# Mutating a nanobody against an Exiguobacterium glutaredoxin

The target was a glutaredoxin family protein from Exiguobacterium.

Target sequence: MKITVYTSENCTFCKLQKEFMLEKGLNYTNVNIYESKEKFDAFKSEDGIGTPLTIVEKDNGEKVKIHGFNLLEIEKQLQLSDNN

Starting nanobody, numbered sequentially along the chain: EVQLQASGGGLVQAGGSLRLSCAASGRTIGLVLMAWFRQAPGKEREFVTAIFSNGKLTSYTDSVKGRFTISRDNAKNTVYLEMNSLKPEDTAVYYCATMQGGYDGRYYRPEEYEYWGQGTQVTVSS

Folding the sequences together gives this model.
């Protein structure tokens, strides 16, 4: 499972998501969308409209996009609260 | 199913102070911020301030910086707005609102919020 988080500088929800990811011991790649044209283009190619944007690439090939900072969706997609 | 109850409004003279409260109940797990909006007669609802889920990060619209302070009582699921140095321009119905997910730069928009309290009237006389 690979996690990418698109962020920007001075983004309050990005700070909250980084805090949450650290608290849960989750590894992720941070992509600051304003560091280069290539990074901004990658963000837009994932249909980015604001930060944070979280891309979860699961081991089964499934790709999930989580728009904005949404704790319940993050927990669901990363199976942090899965009770099957 | 989150219920928000705003209270603490009233009539005050310019230069005065008020404290608003917003109590949250129901399924409050996962809420990412609590915000205050206000609506003056004939105007759109506008963002005033927010406190984020870590209880430390806050945001204020420029016109209230240094005069208003938002805080949270974790034990009561209640957010407070201390309003000092009130001006007639602060006269409005004040609403609290919350959401389970948000973008930075979009939490200023009322349409991004899922749950709203009933308003409480603040009237500042000159």

All structures and binding effects described here came from computation rather than measurement.

1. The first candidate changed glutamine 100 to threonine, glycine 102 to phenylalanine and aspartate 104 to asparagine in the nanobody's CDR3 loop, and predicted affinity fell steeply. Gln100 had only grazed the target, but Gly102 and Asp104 had formed backbone-to-backbone hydrogen bonds with target Phe69 and Thr51, respectively. The candidate had no reliable binding geometry, and no single mutation could be blamed. The starting sequence remained the working design.

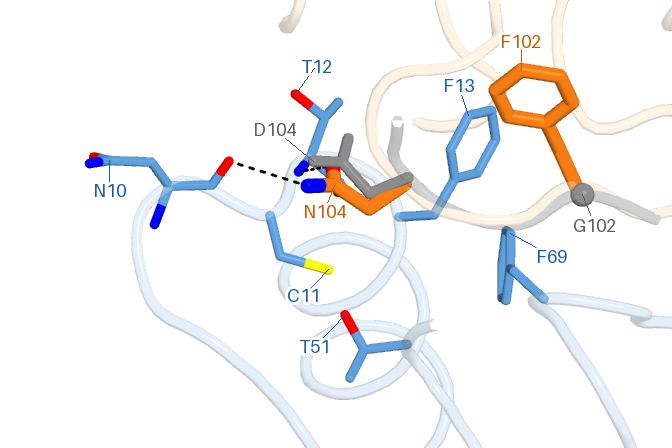
Aspartate 104 to asparagine and glycine 102 to phenylalanine near target Cys11, Thr51 and Phe69, with old side chains gray, new ones orange and target residues blue. Dashes in these pictures mark polar contacts in a single prediction; the description keeps to bonds found in a majority of the models.

2. Mutating glycine 102 to leucine alone was expected to hurt binding. The new complex was too uncertain to show whether the backbone bond to target Phe69 survived. Glycine has no side chain and can adopt unusual backbone angles, so leucine may have crowded the target or strained the loop.

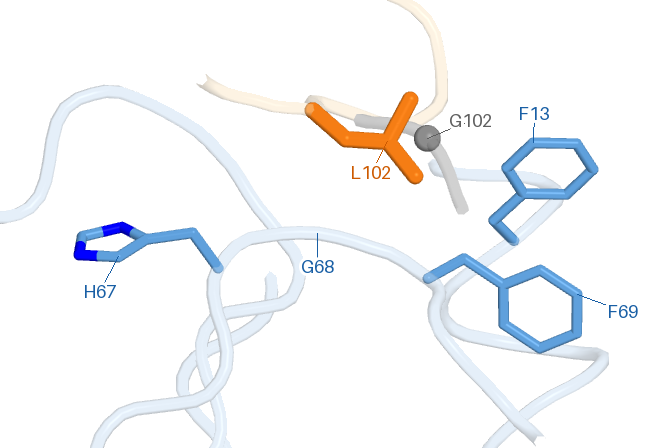
Glycine 102 to leucine beside target Phe13, His67, Gly68 and Phe69.

3. Changing tyrosine 103 to glycine sent computed binding sharply down. This CDR3 tyrosine had rested against the target's Ile49, Gly50, Thr51, His67 and Gly68, with a hydrogen bond to His67. No dependable structure emerged for the candidate, but removing the ring probably left that surface uncovered and made the loop floppier.

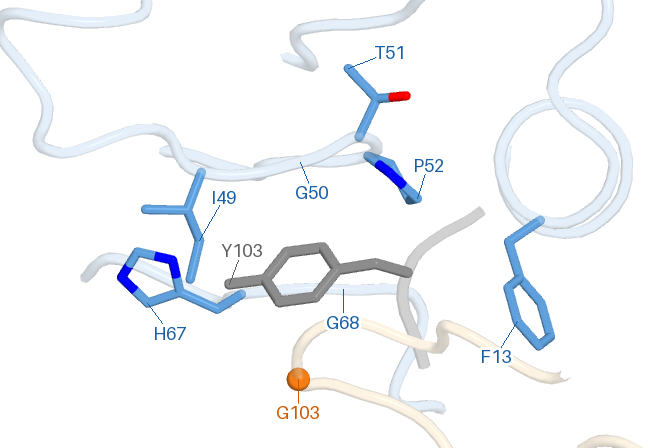
Tyrosine 103 to glycine, overlaid on the earlier design's pose, with target Ile49, Gly50, His67 and Gly68.

4. In CDR2, asparagine 54 to tryptophan came out behind in the prediction. Asn54 had touched Leu16 and hydrogen-bonded to Glu19, both on a target helix. The tryptophan could not be placed with confidence; it may have been too bulky for a spot that suited a small polar amide.

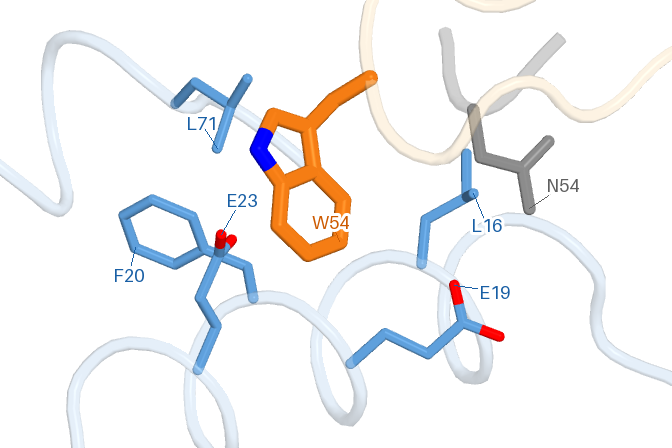
Asparagine 54 to tryptophan near target Leu16, Glu19 and Phe20.

5. A candidate with phenylalanine 52 to isoleucine was predicted to bind far worse. Phe52, also in CDR2, had lain against Thr12, Phe13 and Leu16 on the same target helix. The new contacts were unresolved, but since isoleucine is also hydrophobic, the loss suggested that the ring's size and flat shape mattered.

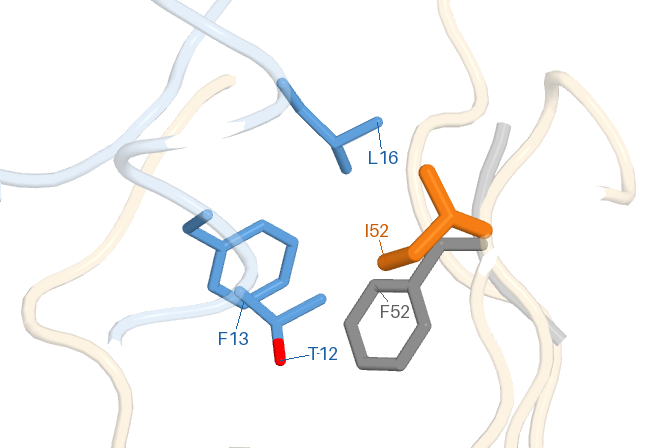
Phenylalanine 52 to isoleucine, superimposed on the earlier design's pose, with target Thr12, Phe13 and Leu16.

6. Leucine 33 to phenylalanine, glycine 102 to methionine and tyrosine 107 to threonine were tried together, and predicted affinity fell a long way. Leu33 in CDR1 had brushed target Phe13, Tyr107 in CDR3 had leaned on that ring, and Gly102 had bonded to the target backbone. The new arrangement was uncertain. Bulk at position 102 was a plausible cause, though the other mutations could have contributed.

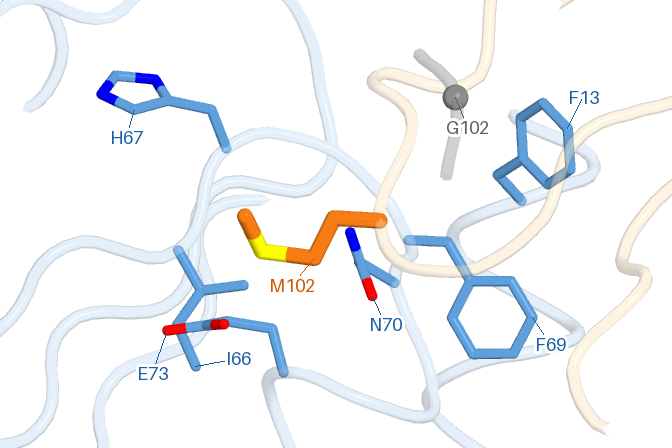
Glycine 102 to methionine, overlaid on the earlier design's pose, near target Phe13, His67 and Phe69.

7. With leucine 57 to tyrosine, computed binding went up. The CDR2 leucine had contacted target Thr12, Lys15 and Leu16. Tyrosine kept those contacts and also reached target Glu19, forming a hydrogen bond. A ring tipped with a hydroxyl seemed well matched to a helix face that offered nonpolar surface beside a carboxylate. This candidate became the working design.

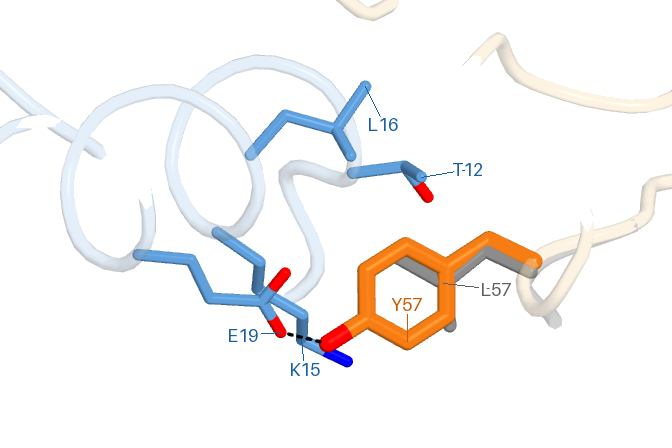
Leucine 57 to tyrosine with target Thr12, Lys15, Leu16 and Glu19.

8. Combining phenylalanine 52 to isoleucine, tyrosine 103 to phenylalanine and aspartate 104 to glycine put the candidate far behind in the prediction. The original residues had met the target around Phe13, His67 and Cys11, respectively, and their replacements had no trustworthy placement. Isoleucine 52 had already been damaging alone, so the result said little about the other two mutations.

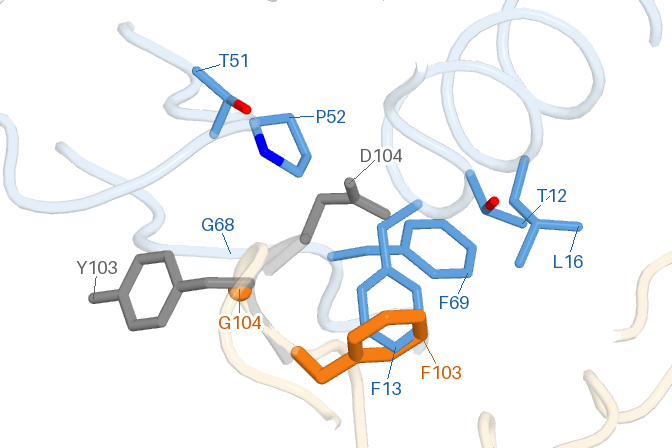
Tyrosine 103 to phenylalanine and aspartate 104 to glycine, set on the earlier design's pose, near target Phe13, Thr51 and Gly68.

9. Leucine 33 to tryptophan, phenylalanine 52 to leucine and tyrosine 57 to glutamine were together expected to hurt binding badly. All three original side chains had sat on the target helix, with Leu33 now firmly against target Phe13. The modelled complex was unreliable. Reshaping so much of this patch probably spoiled its fit, though the individual effects could not be separated.

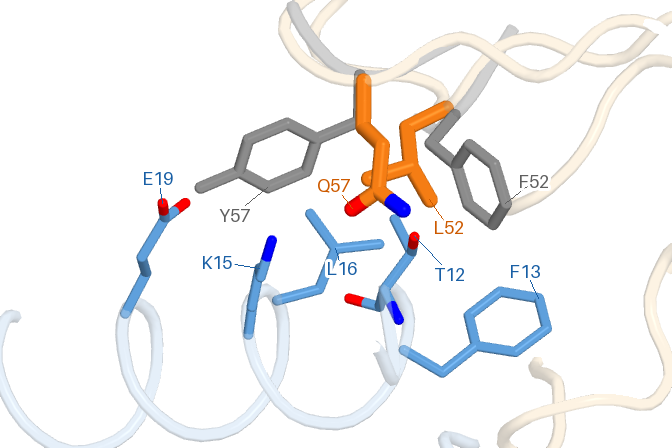
Tyrosine 57 to glutamine and phenylalanine 52 to leucine, overlaid on the earlier design's pose, with target Phe13, Leu16 and Glu19.

10. Phenylalanine 52 to isoleucine was tried alone again, now alongside Tyr57, and computed binding dropped heavily. No clear arrangement replaced the ring's contacts with target Thr12, Phe13 and Leu16. The nearby tyrosine apparently could not make up for losing Phe52.

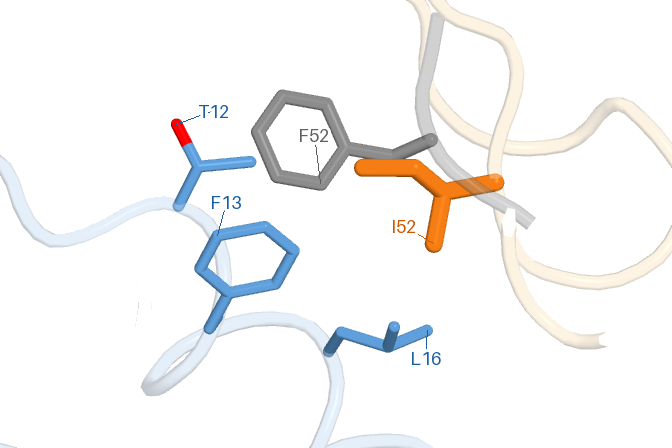
Phenylalanine 52 to isoleucine beside target Thr12, Phe13 and Leu16.

11. Changing glycine 101 to asparagine made predicted affinity rise. This CDR3 glycine had only skimmed target Phe69 and Asn70. Asparagine hydrogen-bonded to the backbone of target His67 and Phe69 and settled against Gly68. An amide can both donate and accept hydrogen bonds, which likely suited this exposed backbone. The nanobody's Asp104 lost its bond to the backbone of target Thr12, but the candidate became the working design.

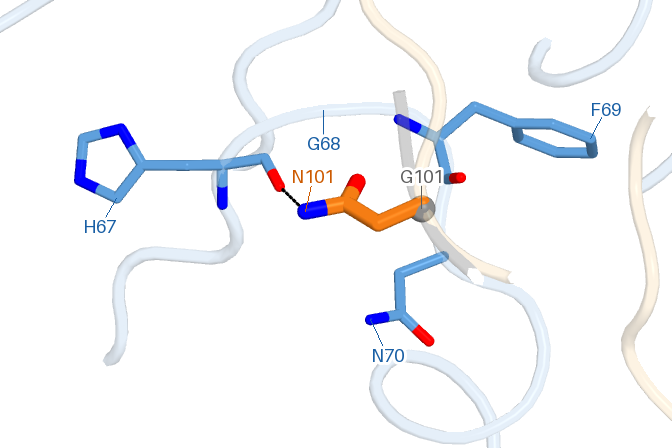
Glycine 101 to asparagine with target His67, Gly68, Phe69 and Asn70.

12. In CDR1, isoleucine 29 to phenylalanine left computed binding about the same. Isoleucine had hardly reached target Leu72, whereas the ring lay against both Leu72 and Glu75 on that helix. The added contact brought no clear predicted benefit, and the working design kept Ile29.

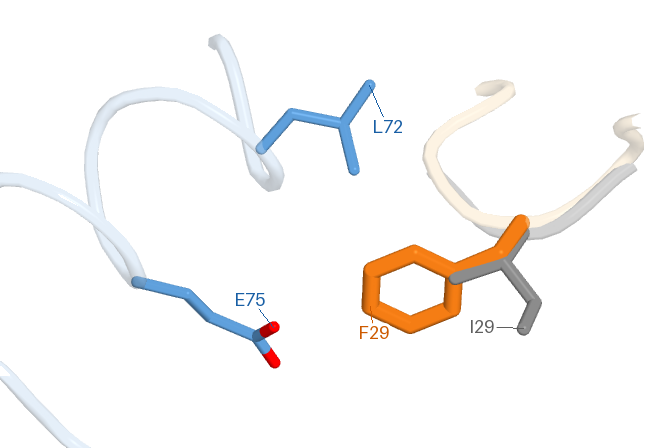
Isoleucine 29 to phenylalanine beside target Leu72 and Glu75.

13. Aspartate 104 to asparagine came out roughly level in the prediction. Asparagine preserved the contact with target Cys11 and the backbone bond to Thr51, and added a hydrogen bond to target Ser8. The two side chains are similar in shape, so the negative charge appeared dispensable. The mutation was not carried forward.

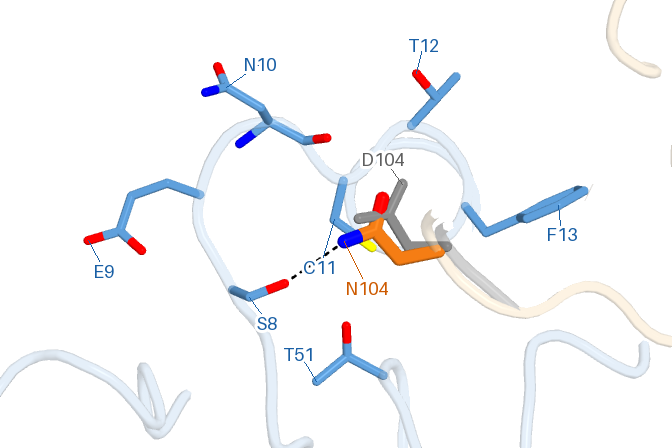
Aspartate 104 to asparagine near target Ser8, Cys11 and Thr51.

14. With leucine 33 to lysine, the nanobody was predicted to bind much worse. Leu33 had given target Phe13 a hydrophobic partner. Although the lysine's position was uncertain, bringing a charge into that nonpolar contact would probably cost it favorable interactions with water and offer little in return.

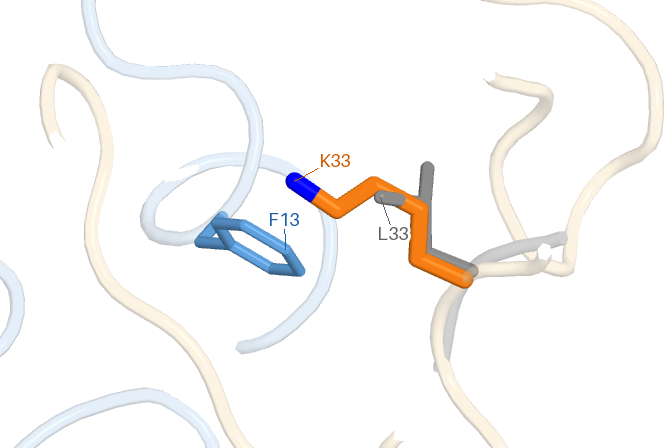
Leucine 33 to lysine beside target Phe13.

15. Mutating glycine 102 to valine drove predicted affinity far down. Glycine had paired its backbone with that of target Phe69, while the valine candidate yielded no convincing complex. Together with the leucine result, this suggested that the close backbone approach tolerated little added bulk.

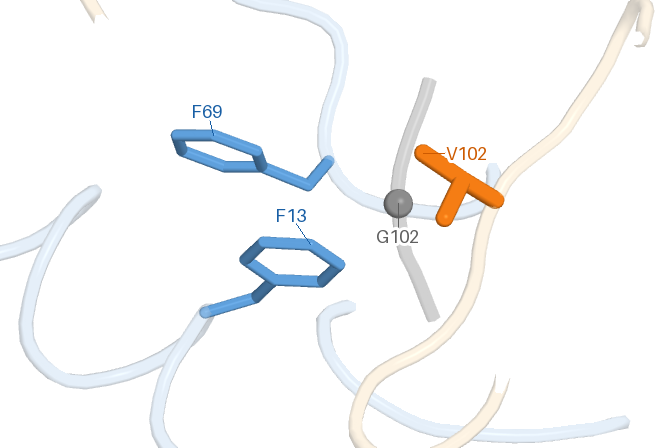
Glycine 102 to valine near target Phe13 and Phe69.

16. Tyrosine 103 to phenylalanine, on its own, was expected to help. Both rings contacted target Ile49, Gly50, His67 and Gly68, and the tyrosine's early hydrogen bond to His67 was already absent from the working design. The unchanged contacts did not explain the gain. Set beside the glycine result, it suggested that the ring was the useful part. Phe103 joined the working design.

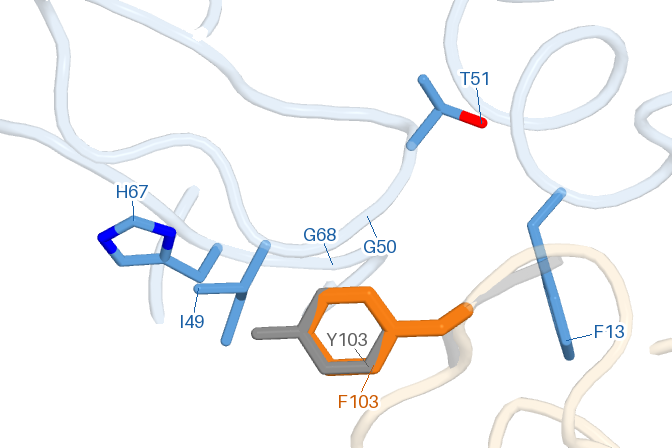
Tyrosine 103 to phenylalanine with target Ile49, Gly50, His67 and Gly68.

17. A candidate combining isoleucine 29 to phenylalanine, glutamate 112 to aspartate and glutamate 114 to aspartate came out ahead in the prediction. Phe29 again reached target Leu72 and Glu75, while CDR3 positions 112 and 114 had no lasting target contact before or after. Elsewhere, Asn101 regained a contact with target Gly68 that had lapsed, and Tyr107 lost its contact with target Phe13. Phe29 alone had been neutral earlier, so no single mutation could take the credit. All three entered the working design.

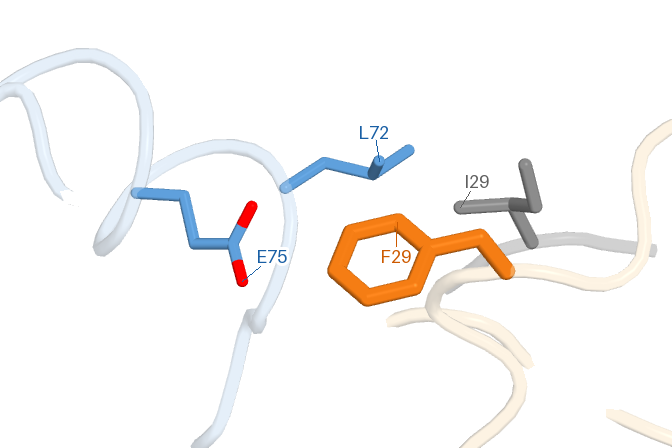
Isoleucine 29 to phenylalanine with target Leu72 and Glu75.

18. After phenylalanine 29 to leucine, glycine 102 to aspartate and aspartate 104 to glycine, computed binding went down sharply. Phe29 had touched target Leu72 and Glu75, Gly102 had bonded to target Phe69, and Asp104 had engaged target Ser8, Cys11 and Thr51. The new contacts could not be established. Losing Gly102 fitted the earlier pattern, but its share of the damage was unknown.

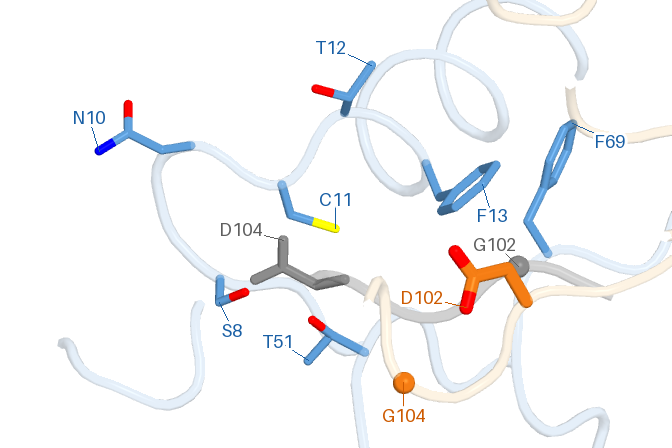
Aspartate 104 to glycine and glycine 102 to aspartate, superimposed on the earlier design's pose, near target Cys11, Thr51 and Phe69.

19. Changing arginine 106 to glycine gave a candidate predicted to bind far worse. The CDR3 arginine had hydrogen-bonded to the backbone of target Ile49. Glycine made no persistent contact, and the nanobody's Phe103 also lost touch with Ile49. Arginine may have both held the target loop and steadied CDR3 against it, and it stayed in the working design.

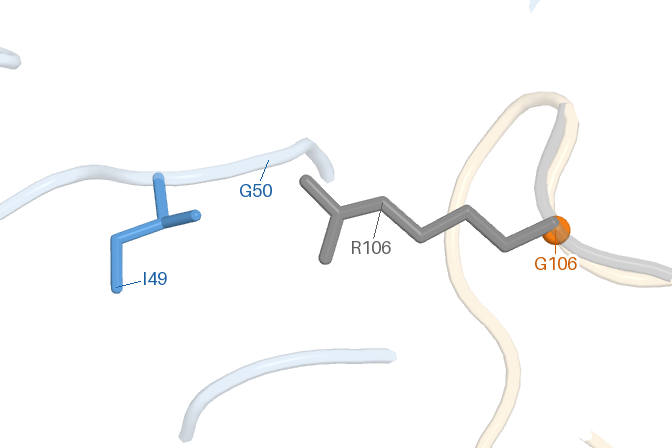
Arginine 106 to glycine beside target Ile49 and Gly50.

The best design overall was candidate 17, which had a confidently modelled interface and was predicted to bind far better than the start. It carried isoleucine 29 to phenylalanine, leucine 57 to tyrosine, glycine 101 to asparagine, tyrosine 103 to phenylalanine, glutamate 112 to aspartate and glutamate 114 to aspartate.

Final sequence: EVQLQASGGGLVQAGGSLRLSCAASGRTFGLVLMAWFRQAPGKEREFVTAIFSNGKYTSYTDSVKGRFTISRDNAKNTVYLEMNSLKPEDTAVYYCATMQNGFDGRYYRPEDYDYWGQGTQVTVSS

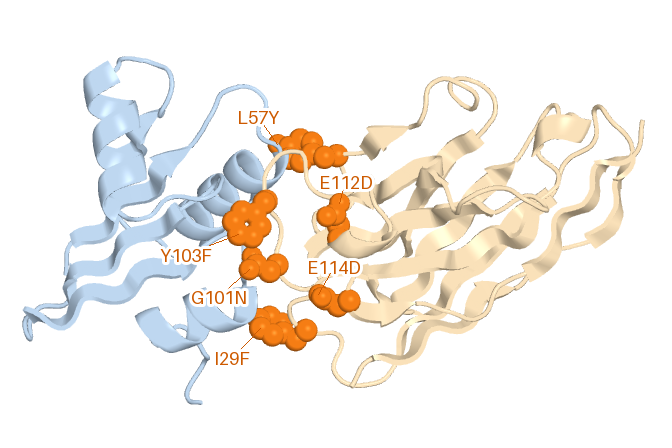
The whole final complex, with the target pale blue, the nanobody pale orange and side chains that differ from the start as orange spheres.

The predictions favored a binder that engaged two main surfaces. Along the target helix from Thr12 to Glu19, they preferred hydrophobic packing from the nanobody's Leu33 and aromatic Phe52, with Asn54 and Tyr57 supplying hydrogen bonds to target Glu19. The nanobody's Val32 also contacted the target but was never varied.

Around target Ile49 to Thr51 and His67 to Phe69, they favored a CDR3 that bonded to the target's backbone: an amide at 101, glycine at 102, aspartate or asparagine at 104 and arginine at 106, with a phenylalanine ring at 103 covering the surface. Phe29 helped predicted binding, if at all, only in company with other mutations. The single changes to avoid were added bulk at 102, lysine at 33, tryptophan at 54, loss of the ring at 52 or 103, and removal of the arginine side chain at 106.